Researcher: Which surface of the target does the binder cover?

Modeller: A mixed one. It has a greasy strand, an acidic residue on a helix nearby, and a loop carrying an aromatic ring beside a proline and a methionine. The target is translation initiation factor IF-1 from Verrucomicrobiota, a small bacterial protein that helps start protein synthesis on the ribosome. The binder is an 87-residue helical minibinder, and its second and third helices face this surface.

Researcher: Here are the two sequences to start from.
Target: MRGVTENFALDARLTAVLNNTAFRAELANGHAFTAFAGRDDEPRAAGLVPGARVRVEMSPYDMSRGRILFEEKAKT
Starting design: SKEEIRELFEELRKAAAKMKEYADKEDFEKFREAFREYRKIARKYLRALAEADDLSEKEKKEFLNMIVDLAVVVFFYIKKVEKKLNQ

A model of the two together, with the target as the first chain:
């Protein structure tokens, strides 16, 4: 019952770099928003450039921003 | 189930329509009530979509796109109200 996310997990394309952890992005439907990475993901976010495709987690209630989802490598 | 998701989307549309109505009327108390209703239904919708086992991948994508498109519209209603309250 607990632990189920109620957020969107969506594909987005980065359109500009704002800083090491923040970017402008667009959904497939053209909606623009700010994509961001958490502090622990900064090294992986630093390599992102305009045109990159990323998965984002977005709240249905705040479509102004989304958290970039990076693939976890807990096991190989 | 597919039928549950369709029913939830109809409820979601109705809540969004109330949000638009009350945003236009500047009835911010009723706007907030409609937004609370919208959030409750949206959570049910996303859970039903995640748990459904009678959908193809294409159908899952279509139902996801439907709520995403609506969420963008609802976001604009929220921004409109926020702007009026902060002026």

Modeller: On the target, the strand residues are F8 to D11, with L27 and H31 nearby; the acidic residue is E6, and the loop runs from P60 to S64. In the starting design, F35, R39, R43 and L46 reach over from helix 2, while L64, I67, V68, D69, A71, V72 and F75 do so from helix 3. Structures and verdicts here are all computed: they come from predicted interfaces, and no affinity has been measured.

Researcher: Take the first candidate, R43Q, in helix 2. It swaps a positive charge for a neutral polar group. What happens?

Modeller: The substitution is predicted to be harmless, with no clear change, so the starting design stays the best design so far. R43 packs against the target's E6, and Q43 only grazes it. That light contact probably contributes little in this design.

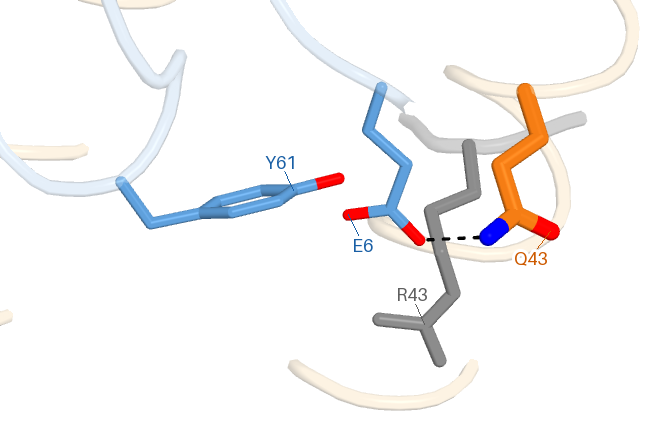
Close-up of R43Q, with the old side chain in gray, the new one in orange and the target's E6 and Y61 in blue. The close-ups each come from a single predicted structure, whose polar contacts are dashed; only those that persist from model to model count as bonds in the text.

Researcher: The next candidate joins two substitutions, L46M in helix 2 and F75W in helix 3. How does the pair do?

Modeller: Together they are predicted to be helpful, and the pair is carried forward as the new best design so far. L46 touches the target's E6 and F8; M46 keeps only F8. W75 holds the same loop residues as F75 did, namely D62, M63 and S64, and the binder's I78 now packs against the target's Y61. Tryptophan's larger aromatic surface may suit the loop, but nothing here separates its share from methionine's.

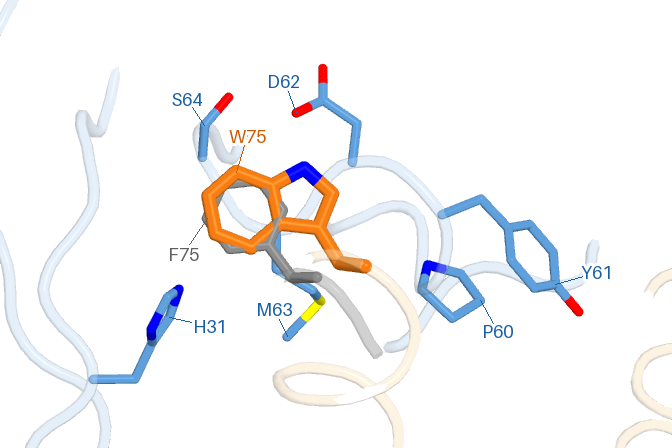
Close-up of F75W beside the target's H31, P60, Y61, D62, M63 and S64.

Researcher: What if position 46 becomes aromatic, with M46F?

Modeller: That is predicted to be harmful, so M46 stays. The new ring still packs on the target's F8, and R39 even gains a salt bridge with the target's E6. The binder's I67, however, loses its hold on F8. A bulky, stiff ring may crowd its neighbours where flexible methionine does not.

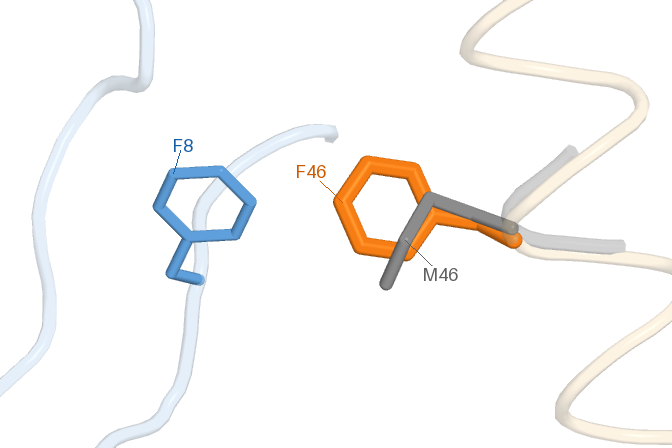
Close-up of M46F and the target's F8.

Researcher: Y38F, in helix 2, removes a single hydroxyl group. Does so small a substitution matter?

Modeller: It is predicted to be very harmful, and the best design so far is unchanged. Y38 rests against the target's Y61, while F38 has no lasting contact with the target. The two side chains differ only in that polar hydroxyl, so its loss is the likely cause, though the contacts don't show how it acts.

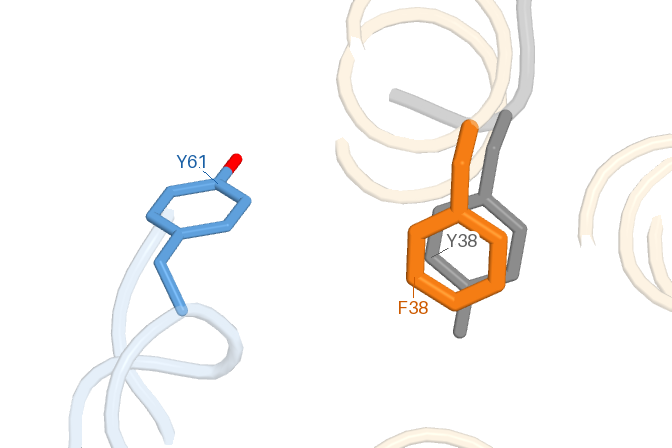
Close-up of Y38F and the target's Y61.

Researcher: And V81A, which trims a greasy side chain towards the end of helix 3?

Modeller: Predicted to be harmless: the candidate comes out about level, and V81 is kept. Neither valine nor alanine makes a steady contact with the target, so a smaller side chain here probably takes nothing from the interface.

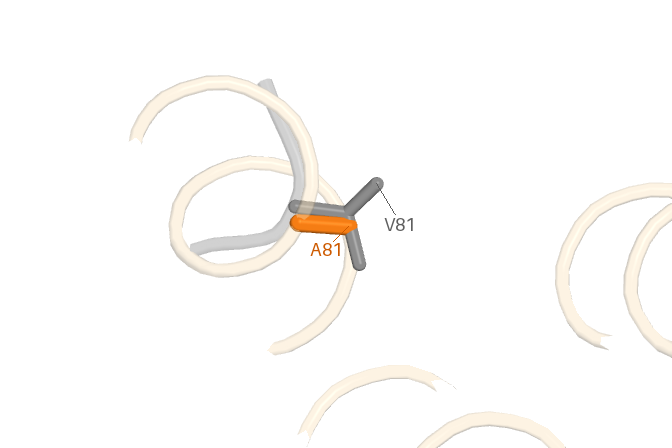
Close-up of V81A, where no target residue is near enough to be drawn.

Researcher: The following candidate cuts deeper into helix 3, with L64S and V68G together.

Modeller: This pair is predicted to be very harmful and goes no further. L64 packs on the target's L10, and V68 on its F8 and L10; S64 and G68 retain only faint contact with L10. The binder also shifts on the target, and Y38, A71 and I78 lose loop contacts. Two greasy side chains vanish from a greasy strand, which probably explains the damage, but the blame can't be divided between them.

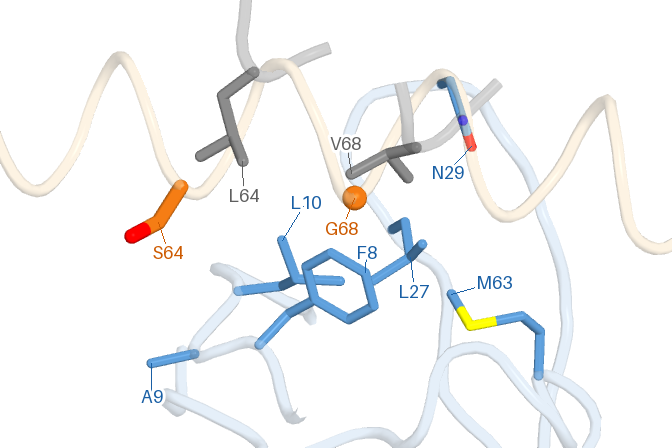
Close-up of V68G and L64S near the target's F8, A9, L10, L27, N29 and M63.

Researcher: Now A71E, which puts a long, negatively charged side chain in the middle of helix 3.

Modeller: The substitution is predicted to be helpful, and A71E joins the best design so far. A71 touches the target's F8 and P60; E71 packs on F8 and M63. Elsewhere, R39 gains a salt bridge with the target's E6 and a contact with P60, while Y38, I67 and I78 each lose one. The longer, charged side chain seems to suit this spot, although the exchange of contacts is too mixed to prove why.

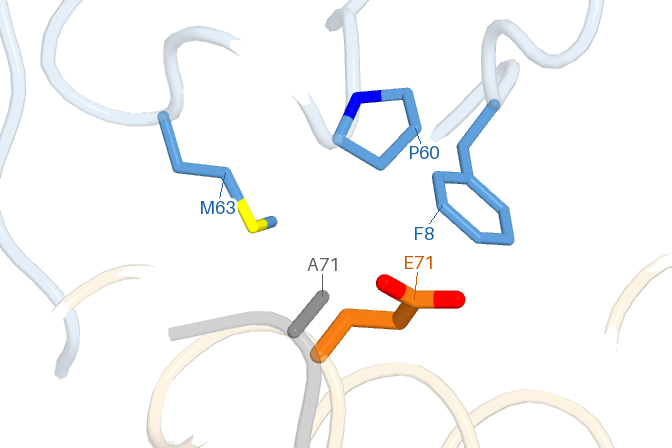
Close-up of A71E with the target's F8, P60 and M63.

Researcher: Back to helix 2 for a double candidate, A42L with Y45F. One side chain grows and the other loses a hydroxyl.

Modeller: Together they are predicted to be very harmful, so both original residues remain. Neither A42 nor Y45 has a steady contact with the target to lose. With the pair in place, the model can no longer settle the binder on this site. The contacts don't explain that, and the two substitutions can't be told apart.

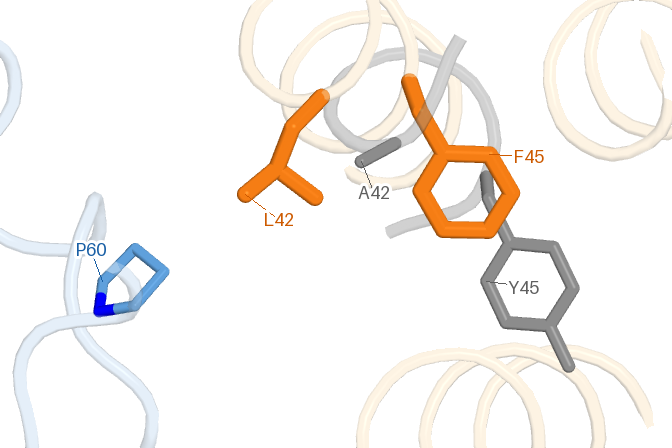
Close-up of A42L and Y45F, with the target's P60.

Researcher: R39K, also in helix 2, keeps the positive charge. Is that enough?

Modeller: No, it is predicted to be very harmful, and R39 stays. Arginine forms a salt bridge with the target's E6 and packs on P60 and Y61. With K39, the model finds no dependable placement for the binder. Positive charge alone therefore seems insufficient; arginine's broader, flat charged group may be needed to serve both the acid and the loop.

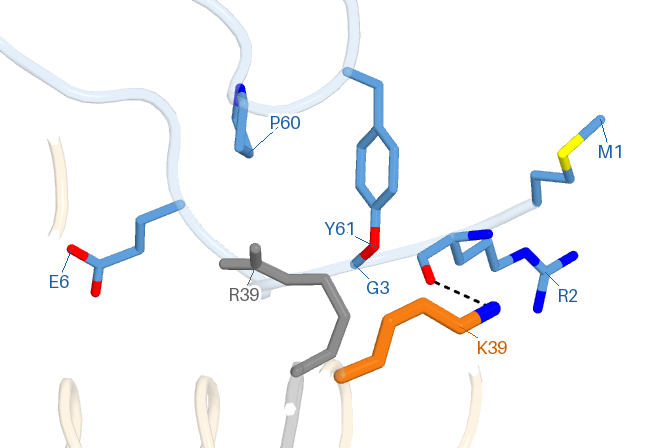
Close-up of R39K near the target's M1, R2, G3, E6, P60 and Y61.

Researcher: Next come R43W and L64V in one candidate: an aromatic for a charge, and a slightly shorter greasy side chain.

Modeller: The combination is predicted to be harmful and is dropped. In the best design so far, R43 both packs on the target's E6 and forms a salt bridge with it. W43 keeps the packing but can't supply the charge. V64 only skims the target's L10, where L64 packs firmly, and R39 loses its own salt bridge with E6. Lost charge and lost greasy reach may both count, but this pair can't weigh them.

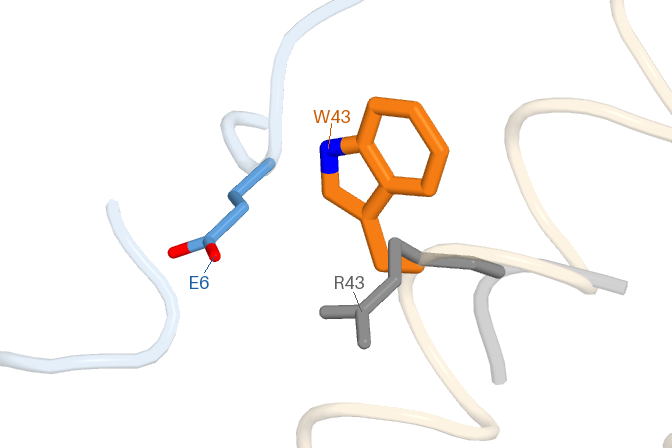
Close-up of R43W and the target's E6.

Researcher: What about reversing the charge, with R43E, alongside D69S in helix 3?

Modeller: That pair is predicted to be very harmful, and the best design so far stands. E43 has no steady contact with the target, as might be expected of a negative charge facing the negative E6. S69 keeps the hydrogen bond that D69 makes to the target's N29. Suspicion therefore falls on position 43, but this candidate doesn't isolate it.

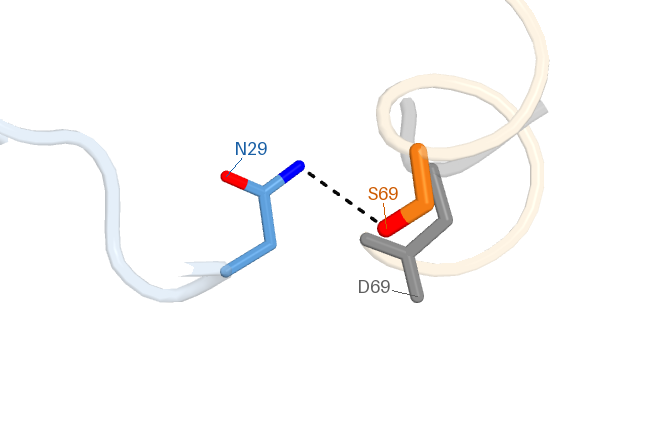
Close-up of D69S and the target's N29.

Researcher: Then take R43A by itself, which removes the charge and most of the side chain.

Modeller: Alone, it is predicted to be very harmful, and R43 is retained. A43 loses both the packing and the salt bridge with the target's E6, and the binder's E71 loses its contact with M63. Alanine is too short and has no charge to offer E6. R43Q looked harmless in the starting design, but there R43 showed only packing, not a salt bridge.

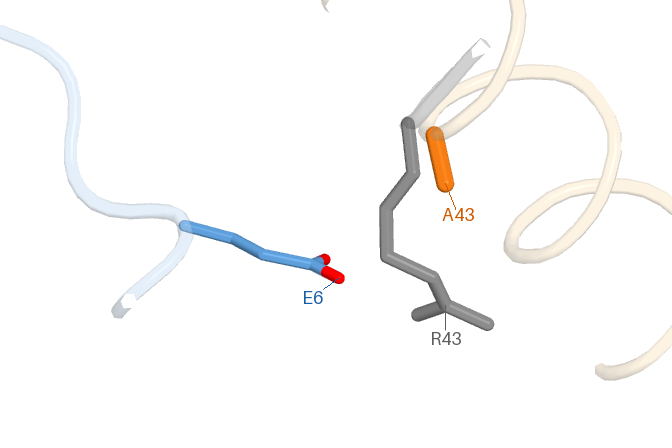
Close-up of R43A and the target's E6.

Researcher: F35R, near the start of helix 2, trades an aromatic ring for a positive charge. How does it fare?

Modeller: It is predicted to be harmless, with no clear gain or loss, so F35 is kept. F35 packs on the target's Y61, and R35 merely brushes it. The binder's K61 gains a salt bridge with the target's D11, while E71 and V72 lose contact with M63. These changes may roughly cancel out.

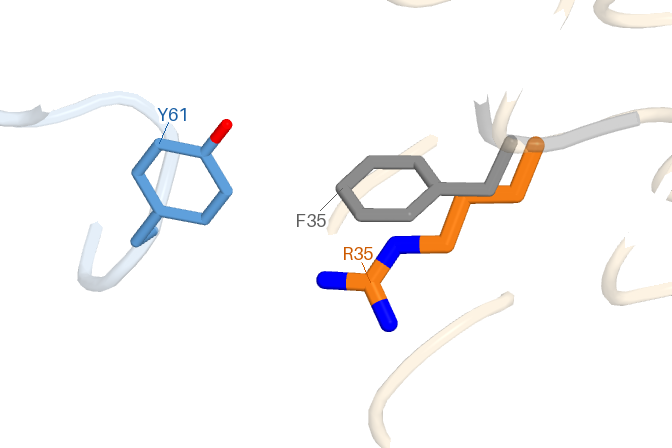
Close-up of F35R and the target's Y61.

Researcher: At position 71, would a small polar residue serve as well as glutamate? The candidate is E71T.

Modeller: The prediction says it is very harmful, so E71 stays. T71 still packs on the target's F8 and swaps M63 for P60, while R39 loses its contact with P60. Packing on F8 survives, so that contact alone isn't enough. Threonine lacks glutamate's length and charge, and either could be what is missed.

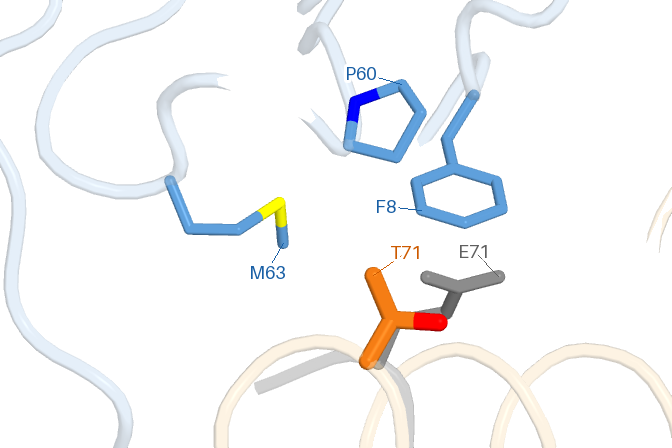
Close-up of E71T with the target's F8, P60 and M63.

Researcher: Could a tyrosine replace the arginine at 43? It is large and has a polar end.

Modeller: R43Y is predicted to be harmful, and it is not adopted. Y43 makes no steady contact with the target, so both the packing and the salt bridge with E6 disappear. E71 and V72 also lose M63. Size and a hydroxyl don't seem to replace a positive charge beside an acid.

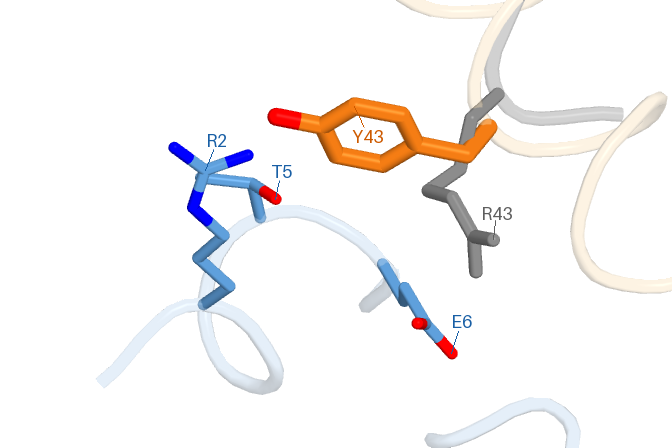
Close-up of R43Y near the target's R2, T5 and E6.

Researcher: R39N puts a short, neutral side chain at the other arginine position. What does that do?

Modeller: It is predicted to be very harmful, and R39 remains. Asparagine has neither the charge to pair with the target's E6 nor arginine's length to cover P60 and Y61. As with lysine, the model loses any reliable placement of the binder, so no new contacts can be read.

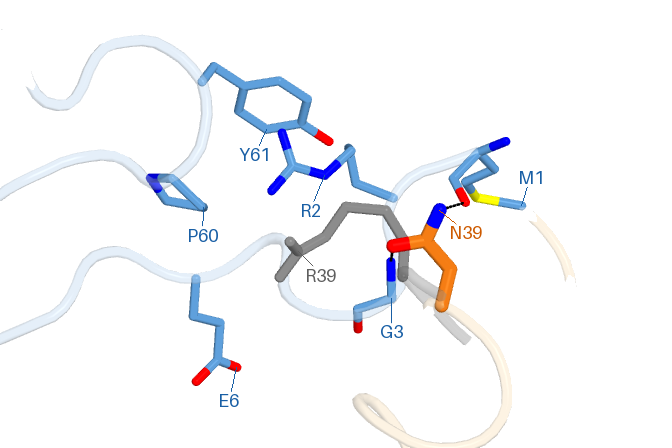
Close-up of R39N near the target's M1, R2, G3, E6, P60 and Y61.

Researcher: I78R, late in helix 3, replaces a greasy side chain with a long charged one.

Modeller: This substitution is predicted to be helpful, and I78R enters the best design so far. I78 has no steady contact with the target at this stage, and R78 lightly touches P60 and Y61. L64 adds packing on the target's F8, though E71 and V72 lose M63. A long, charged side chain seems welcome here, but such light contacts don't fully account for the gain.

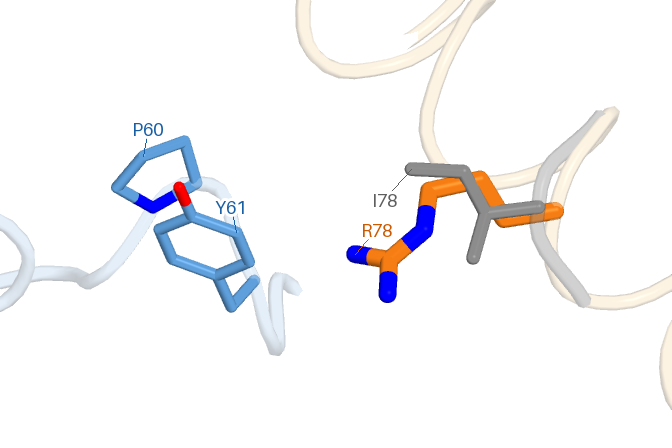
Close-up of I78R with the target's P60 and Y61.

Researcher: Position 43 again, this time R43N. The target's R2 lies close by, so might losing a positive charge bring relief?

Modeller: Apparently not: R43N is predicted to be harmful, and the arginine is kept. R43 does sit near the like charge of R2, but it also packs on the target's E6 and forms a salt bridge with it. N43 has no steady contact, and R39 loses both its salt bridge with E6 and its packing on Y61. The attraction to E6 probably outweighs the repulsion from R2.

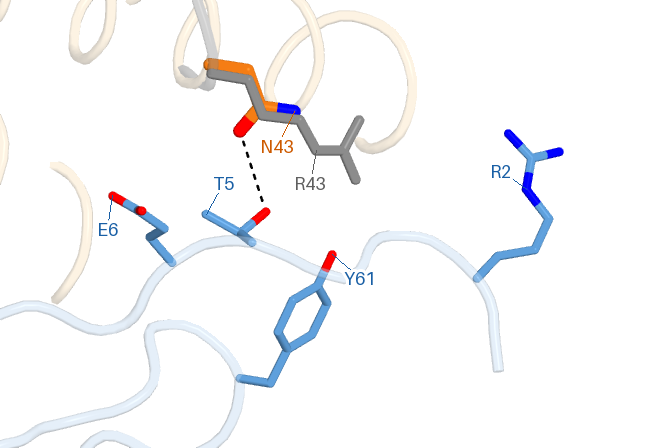
Close-up of R43N with the target's R2, T5, E6 and Y61.

Researcher: And A42H, a larger, polar side chain in place of alanine?

Modeller: It is predicted to be very harmful, so A42 stays. Alanine makes no steady contact with the target, yet with H42 the model again can't place the binder dependably. Histidine's extra bulk may be the problem, but the contacts give no direct evidence.

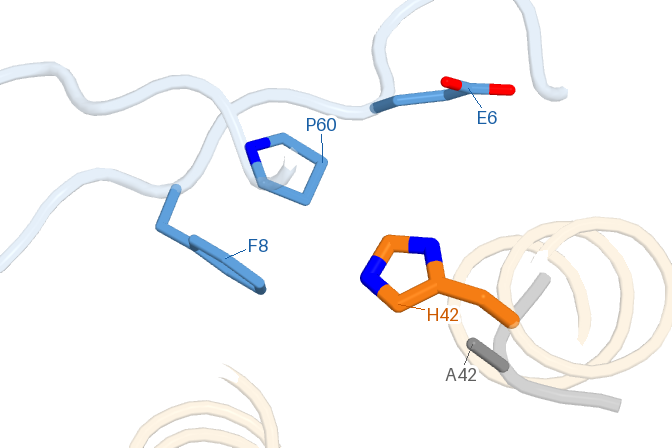
Close-up of A42H near the target's E6, F8 and P60.

Researcher: Which design is the overall best, then, and how does it compare with the start?

Modeller: It is the one carrying L46M, F75W, A71E and I78R, and those four substitutions together are predicted to be very helpful relative to the starting design. Its interface is modelled with confidence, though whether it binds in reality is unknown.
Final design: SKEEIRELFEELRKAAAKMKEYADKEDFEKFREAFREYRKIARKYMRALAEADDLSEKEKKEFLNMIVDLEVVVWFYRKKVEKKLNQ

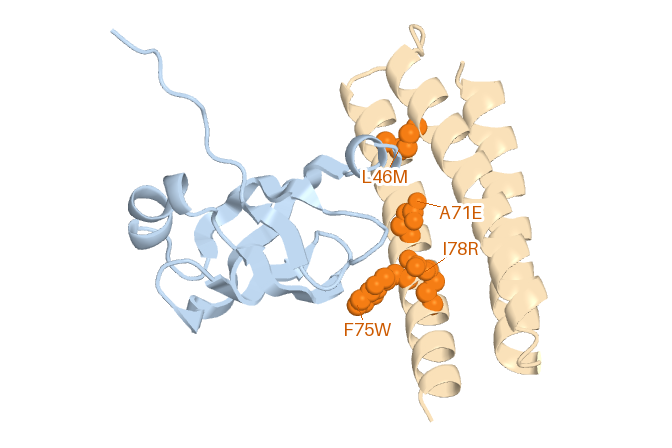
The whole final complex, with the target in pale blue, the binder in pale orange and the side chains that differ from the start as orange spheres.

Researcher: So what does this target want from a binder?

Modeller: First, the predictions favor arginine at 39 and 43, facing the target's E6. At 39, neither lysine nor asparagine is tolerated. At 43, alanine, tyrosine and asparagine each do harm alone, and the pairs containing tryptophan or glutamate fare badly too. Glutamine is harmless there, but only in the starting design, before the salt bridge appears.

Researcher: And the greasy strand?

Modeller: It calls for greasy side chains. L64 and V68 pack on the target's F8 and L10, and both candidates that shorten L64 do worse, though each also changes another position. At 46, methionine is favored over phenylalanine; its advantage over leucine is less certain, because it arrives together with W75. That tryptophan covers H31 and the loop from D62 to S64, with the same doubt about its separate credit.

Researcher: Which other positions deserve care?

Modeller: At 71, long, charged glutamate is favored over both alanine and threonine. Arginine at 78 is favored over isoleucine. Y38 should keep its hydroxyl on present evidence, even though its contact with the target's Y61 comes and goes. D69 bonds to N29, and serine can keep that bond, but its effect alone is untested.

Researcher: What should a designer avoid?

Modeller: Avoid neutral or negative side chains opposite E6, small or polar ones against F8 and L10, and extra bulk at 42, where histidine alone is harmful. F35 and V81 look more forgiving: arginine at 35 and alanine at 81 are both predicted to be harmless. Contact counts alone are a poor guide, since some harmful substitutions keep their main contact and some helpful ones lose several.